# Side-chain requirements of a nanobody designed against a DUF1330 protein

The target is a DUF1330 domain-containing protein from Pseudomonadota. Its site comprises an acidic loop and the adjoining helix, with hydrophobic side chains set among the charged ones.

Target sequence: MEAVNPTPEQLEQVLANTPKDQPVVMLNLLRFRDWAAYKDDEPELTGREAYKLYMQEAAECVKSVGAEVIWSGRSVGSLIAPPDESWDQVLLVRYPSIDAFMAMIESPDYKGIVRHRTAAVQDSRLVANLEG

Starting nanobody (VHH) sequence: QVQLQESGGGLVQSGGSLRLSCAASRNISDISSMGWYRQAPGNQRELVASINSEDSTRYVDSVKGRFTISRDIAENTVYLQMNSLNPEDTAVYYCKGVDFGYGTISHYWGKGTQVTVSS

A model of the two together, with the target as the first chain:
Amino acid sequence: MEAVNPTPEQLEQVLANTPKDQPVVMLNLLRFRDWAAYKDDEPELTGREAYKLYMQEAAECVKSVGAEVIWSGRSVGSLIAPPDESWDQVLLVRYPSIDAFMAMIESPDYKGIVRHRTAAVQDSRLVANLEG
Amino acid sequence: QVQLQESGGGLVQSGGSLRLSCAASRNISDISSMGWYRQAPGNQRELVASINSEDSTRYVDSVKGRFTISRDIAENTVYLQMNSLNPEDTAVYYCKGVDFGYGTISHYWGKGTQVTVSS
Repeated sequence: MEAVNPTPEQLEQVLANTPKDQPVVMLNLLRFRDWAAYKDDEPELTGREAYKLYMQEAAECVKSVGAEVIWSGRSVGSLIAPPDESWDQVLLVRYPSIDAFMAMIESPDYKGIVRHRTAAVQDSRLVANLEG
Repeated sequence: QVQLQESGGGLVQSGGSLRLSCAASRNISDISSMGWYRQAPGNQRELVASINSEDSTRYVDSVKGRFTISRDIAENTVYLQMNSLNPEDTAVYYCKGVDFGYGTISHYWGKGTQVTVSS
């Protein structure tokens, strides 16, 4: 089952399970659409290009909450995964706290640019992690 | 800037074939997508076919199986092979390019080439 956006139930569970006084590293596994899917236009960009646009426009949102992209890599394959599961890119983004992450995704500035991520991504995983 | 120049249009009998070419002034391997649109008199311009930098293609339903878009990076040219033409394919065909660079999306259009399919 493809997943692009978190559900309210999953957000509540992560908030309940995450200490508020520690940094959180968000693991992003991303698979891009062949053609970015914007609602009002014929497809013109690849999903990867639309995601690049999302990241360029999201850079200020990330900085504003004290977050940082600490690792980025192009996926070359899954050695252990269900059949049909593949990823194009991996990102690790460090937030000072889970509240900082929530503040970012709820901000008006982020809401104004998230459409690029929605257009870009066919499937994703977003996993919250503590230092360990 | 990208300059686009179409060629290969003309008059053809129903059931015939034509190949349109769109030559670009810049390396097409770096252009996000290139494609063909058409506009018949009294109609809006519509997508016919497009191909992106990853060689994924799209076609409007009415041309699937009859038209093939391709690109030749060495010649900086995108082609539209049009087979089994019918009078409803009569239109001006425009080449379009979409360039993505450094947070900016740019759109480029050719001047168009007439395709006329006689019964």

Numbering runs sequentially along each chain and follows no antibody scheme. At the start, the binder's CDR2 lies against target D34, W35, P43 and T46, while CDR1 meets W35, E44 and E49. CDR3 forms a salt bridge from K96 to target E44 and extends over L45 onto the helix. All structures and binding effects described here come from computation, with no experimental measurement. Each round makes one change to the baseline, the best binder so far.

## Round 1: S50R

The CDR2 change S50R leaves predicted affinity about level. Serine only grazes target W35, whereas arginine rests against the ring and hydrogen-bonds to the backbone of target P43. The added contacts bring no evident benefit, and serine stays.

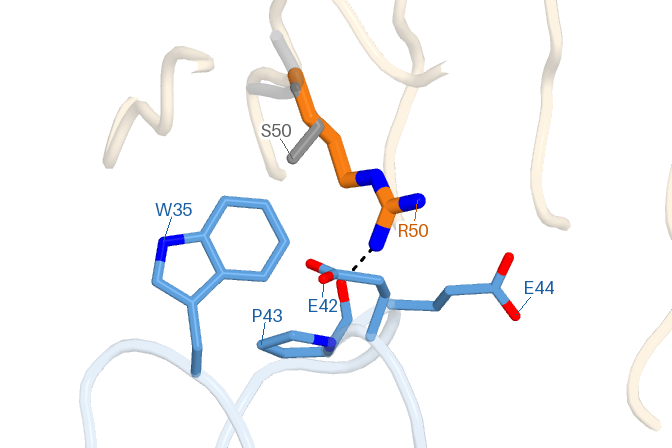
S50R beside target W35, E42, P43 and E44, with the old side chain gray, the new one orange and target residues blue. Each close-up shows one of several predicted models, with close polar atoms joined by dashes; a bond that most other predictions lack is treated as absent in the text.

## Round 2: S56M

With S56M in CDR2, predicted affinity falls sharply. Serine lies against target D34 and W35, but the methionine variant cannot be placed reliably. Its long side chain may be hard to accommodate, although no contacts are available to confirm this.

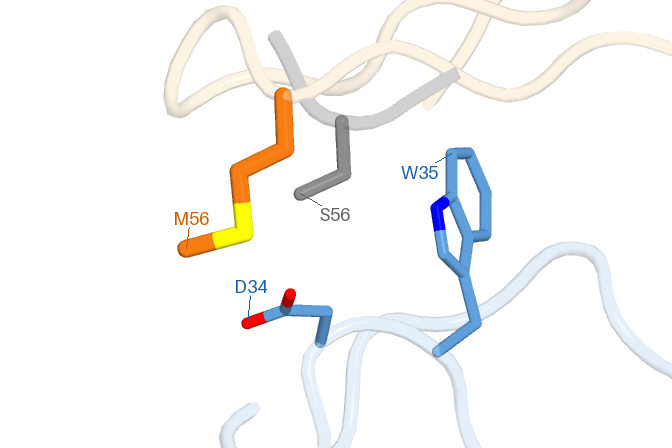
S56M with target D34 and W35.

## Round 3: G103F

G103F, in CDR3, lowers predicted affinity. The glycine backbone hydrogen-bonds to target Q56; phenylalanine instead leans on Q56 and E57. An aromatic ring against these polar helix residues is probably a poor exchange for glycine's flexibility and close approach.

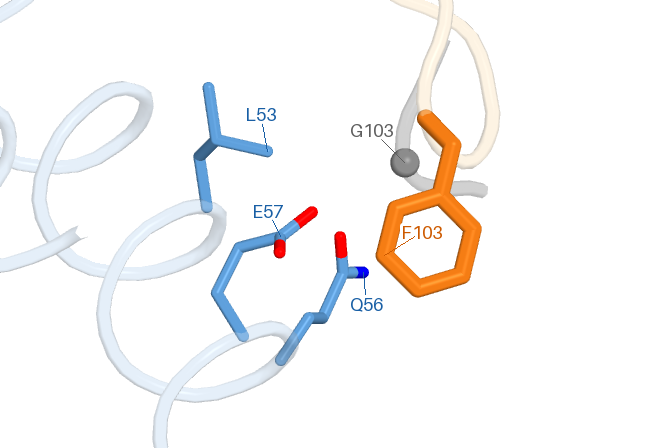
G103F near target L53, Q56 and E57.

## Round 4: S33Y

After S33Y in CDR1, predicted affinity is essentially unchanged. Tyrosine keeps the contact with target W35 but replaces serine's hydrogen bond to the E44 backbone with packing. Binder S53 gains a hydrogen bond to target E49, while binder I105 leaves target L45. Gains and losses may cancel, and the baseline stands.

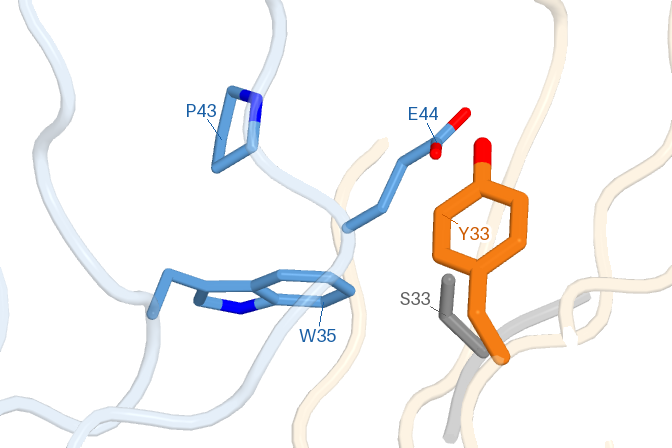
S33Y alongside target W35, P43 and E44.

## Round 5: E54Q

E54Q in CDR2 makes little difference to predicted affinity. Glutamate and glutamine have similar reach, and both rest on target T46, suggesting that this contact does not need the charge. Glutamate is retained.

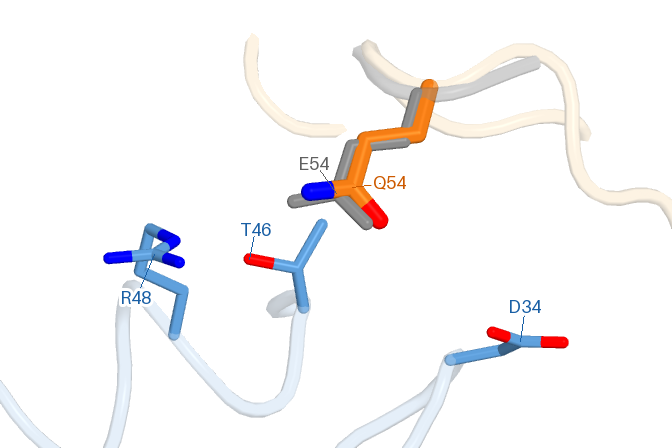
E54Q with target D34, T46 and R48.

## Round 6: S50H

When S50H is introduced in CDR2, predicted affinity falls steeply. Serine's light touch on target W35 gives way to a complex with no dependable arrangement. Since arginine is tolerated, size alone is an unlikely cause; a rigid ring near the backbone may fit less readily than a flexible chain.

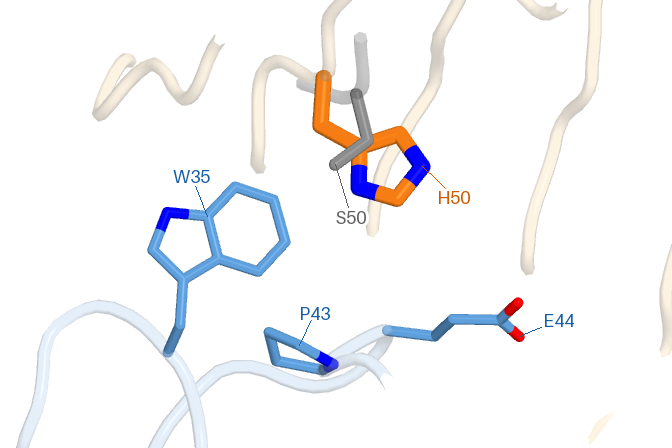
S50H near target W35, P43 and E44.

## Round 7: S50D

S50D, at the same position, reduces predicted affinity. Aspartate contacts target W35 more fully than serine does, so packing does not explain the fall. Repulsion from the acidic target loop is plausible and agrees with the tolerance of arginine.

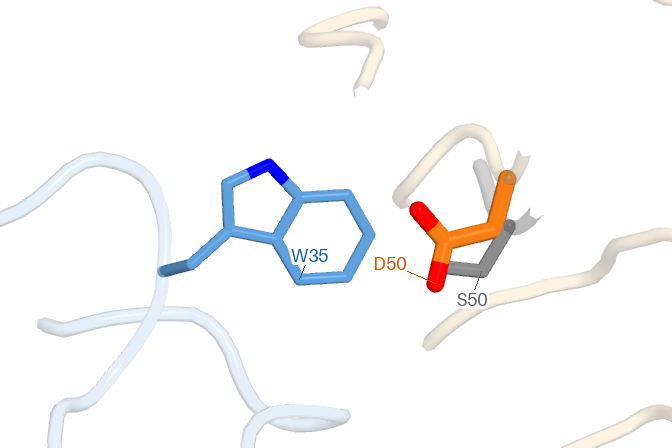
S50D beside target W35.

## Round 8: S32Y

The CDR1 change S32Y brings a large fall in predicted affinity. Serine hydrogen-bonds to target E49, whereas the tyrosine variant has no trustworthy placement. Both carry a hydroxyl, but the ring presumably needs more room than this position offers.

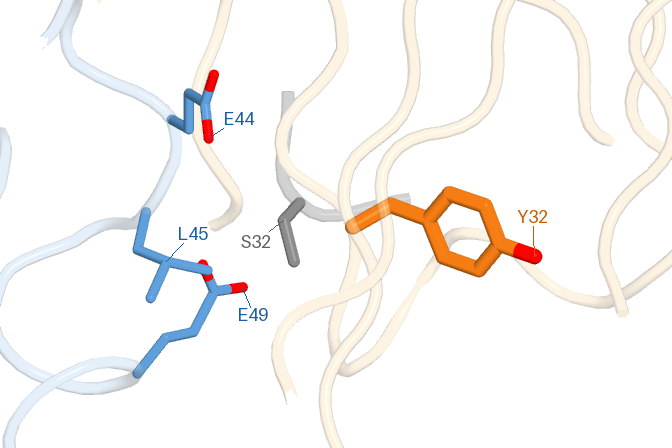
S32Y with target E44, L45 and E49.

## Round 9: D99G

With D99G in CDR3, predicted affinity rises, and the variant becomes the baseline. Neither residue makes lasting contact with the target, yet binder S50 now settles against target W35 and binder H107 against target E44. The effect appears indirect: glycine may let CDR3 adjust, and removing a negative charge may ease repulsion from the site.

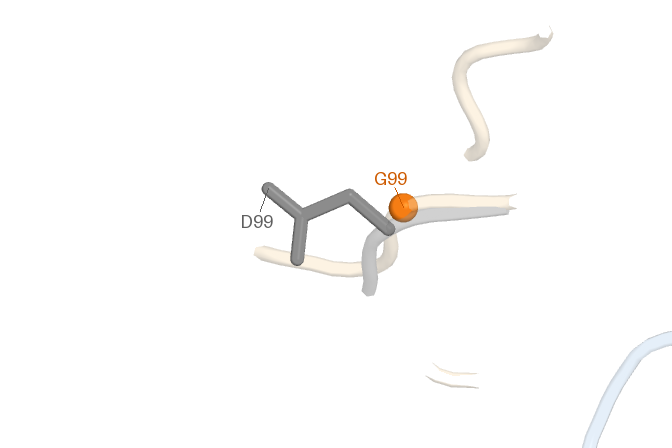
D99G, with no target residue near enough to be drawn.

## Round 10: E54D

E54D in CDR2 sends predicted affinity far below the new baseline. Glutamate lies against target T46, but the aspartate variant yields no reliable complex. Given the tolerance of glutamine on the earlier baseline, side-chain length seems to matter more here than charge.

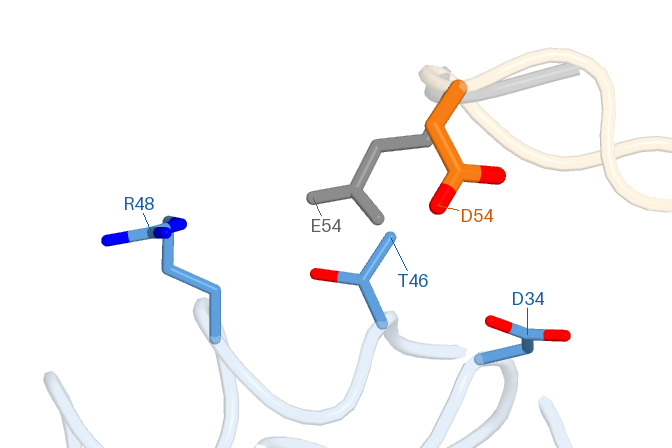
E54D laid onto the earlier design's pose, with target D34, T46 and R48.

## Round 11: S33G

S33G in CDR1 raises predicted affinity and is carried forward with D99G. Serine touches target W35 and hydrogen-bonds to the E44 backbone; glycine bonds to E44 backbone to backbone. Binder Y37, in the framework, and S50 gain hydrogen bonds to target E44, and binder S53 gains one to E49. Meanwhile, binder S56 leaves target D34, binder R58 leaves target P43, and binder H107 loses a hydrogen bond to E44.

Removing the side chain may let the target loop seat more closely. The S53 bond also appears with S33Y, without benefit, so the rearrangement around target E44 is the likelier explanation.

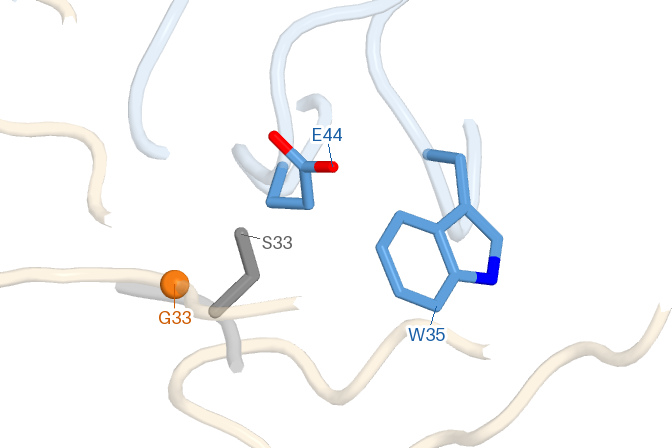
S33G beside target W35 and E44.

## Round 12: S56I

Following S56I in CDR2, predicted affinity holds about steady, and the change is not adopted. Serine now contacts only target W35; isoleucine also reaches D34, while binder S50 loses its hydrogen bond to target E44. A compact branched residue may fit better than methionine, although the two are tested on different baselines.

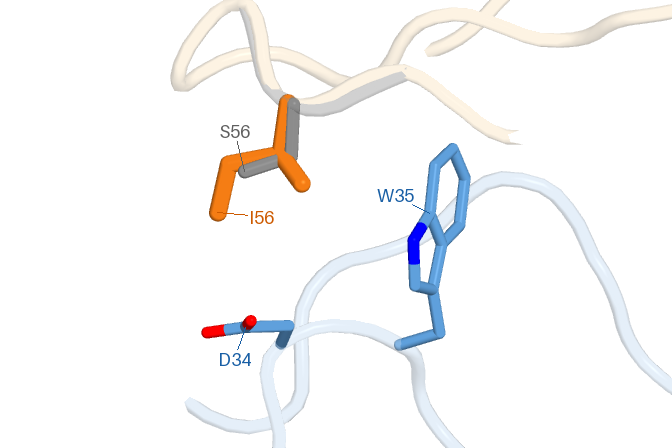
S56I with target D34 and W35.

## Round 13: S32F

S32F in CDR1 causes predicted affinity to fall. In this baseline, serine merely brushes target E44, L45 and E49. Phenylalanine presses against L45 and E49, but binder R58 loses its hydrogen bond to the target E42 backbone. As with tyrosine, a ring here probably disturbs how the wider interface sits.

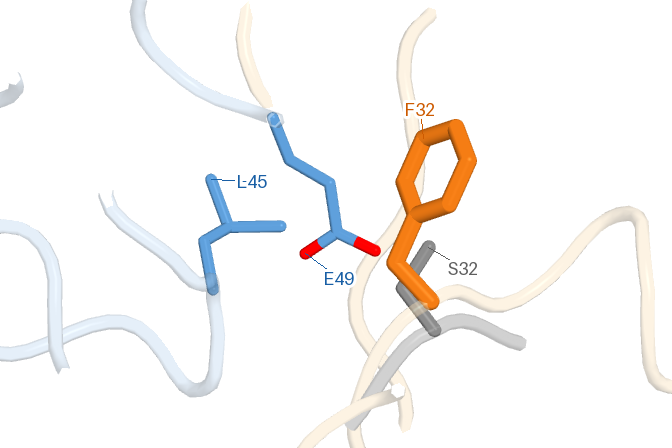
S32F near target L45 and E49.

## Round 14: S53Q

With the CDR2 change S53Q, predicted affinity falls by a wide margin. Glutamine touches target E49 without reproducing serine's hydrogen bond, and the bond from binder S50 to target E44 also disappears. The latter loss is tolerated in round 12, which points to the short hydroxyl at position 53 as the more important feature.

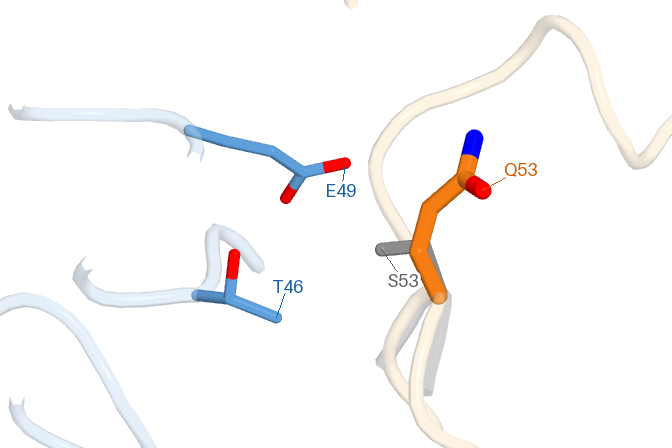
S53Q alongside target T46 and E49.

## Round 15: I105F

I105F in CDR3 leaves predicted affinity much as it was, so isoleucine stays. Both residues cover target Y38, P43, L45 and L53. Binder S50 and G103 lose their hydrogen bonds to target E44 and E57 respectively, and binder F100 parts from target K52. Continued coverage of the hydrophobic patch may make these losses tolerable.

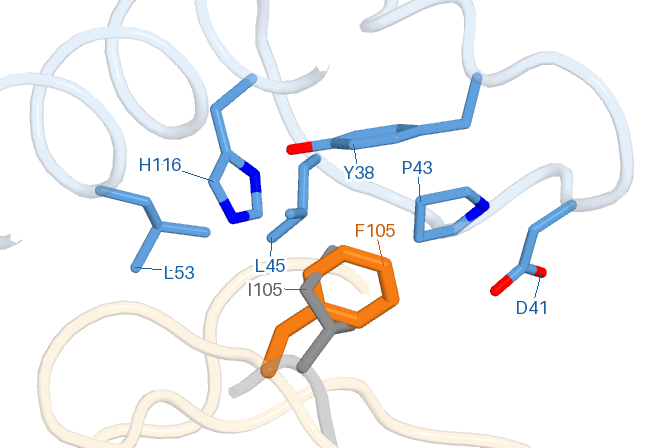
I105F among target Y38, D41, P43, L45, L53 and H116.

## Round 16: G103T

After G103T in CDR3, predicted affinity falls heavily. The glycine backbone, now hydrogen-bonded to target E57, gives way to threonine that simply rests against it. Binder Y102 gains packing on target Q56 and a hydrogen bond to its backbone, but binder I105 loses target P43. Like phenylalanine, threonine costs this position its backbone bond, suggesting that a side chain obstructs the approach to the helix.

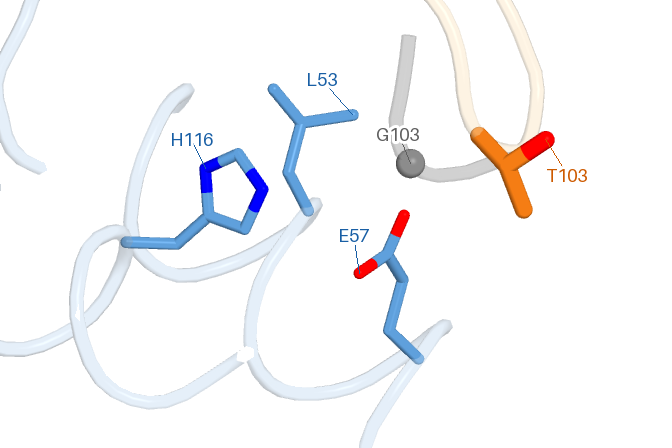
G103T with target L53, E57 and H116.

## Round 17: I105L

The CDR3 change I105L lowers predicted affinity. Isoleucine spans target Y38, P43, L45 and L53, whereas leucine retains only L45. The bond from binder G103 to target E57 is also lost, but phenylalanine loses it without penalty. Reduced coverage of the patch, owing to leucine's different branching, is therefore the more probable cause.

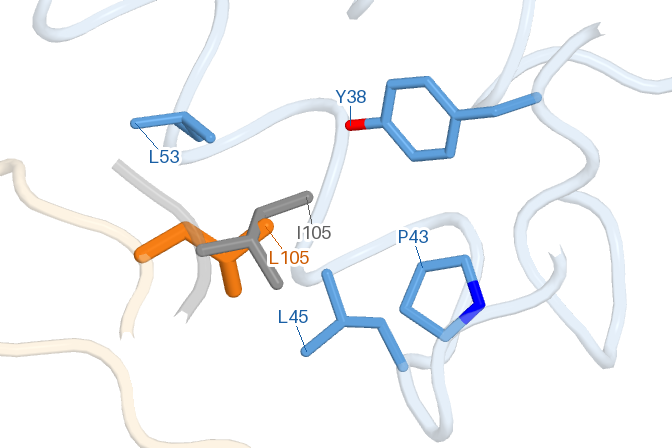
I105L near target Y38, P43, L45 and L53.

## Round 18: H107S

H107S in CDR3 has no appreciable effect on predicted affinity, and histidine remains. Histidine only skims target D41 and P43, and serine makes no persistent contact, consistent with a peripheral position.

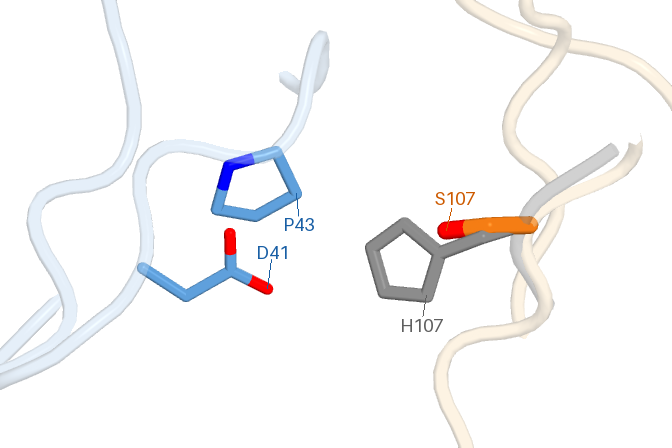
H107S beside target D41 and P43.

## The final design

The best design carries D99G and S33G. Its predicted affinity is far above that of the start, although its modelled interface is only moderately certain.

Final sequence: QVQLQESGGGLVQSGGSLRLSCAASRNISDISGMGWYRQAPGNQRELVASINSEDSTRYVDSVKGRFTISRDIAENTVYLQMNSLNPEDTAVYYCKGVGFGYGTISHYWGKGTQVTVSS

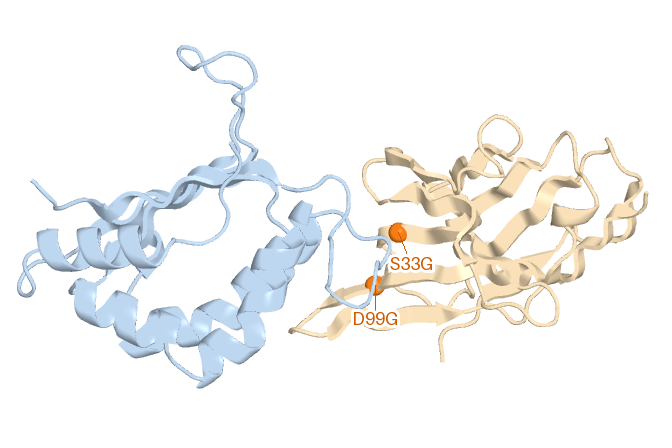
The final complex, with the target pale blue, the binder pale orange and the changed residues, S33G and D99G, as orange spheres.

## What the target asks of a binder

The predictions favor a binder that surrounds target E44 with polar partners: a salt bridge from K96, hydrogen bonds from Y37 and, less critically, S50, and a backbone bond from G33. In CDR2, binder S50, N52, S56 and R58 gather around target W35. Position 53 is best served by serine bonding to target E49, and position 54 by the reach of glutamate or glutamine toward T46.

In CDR3, the predictions favor hydrophobic coverage. Binder V98 and F100 lie over target L45, and isoleucine or phenylalanine at position 105 spans target Y38, P43, L45 and L53. Glycine is preferred at binder position 103, beside the helix, and over aspartate at position 99.

The changes to avoid in the binder are aromatic rings at 32, histidine or aspartate at 50, glutamine at 53, aspartate at 54, methionine at 56, phenylalanine or threonine at 103, and leucine at 105. No enlargement tested raises predicted affinity. The predictions instead favor small residues where the backbones approach, with the hydrophobic patch kept covered.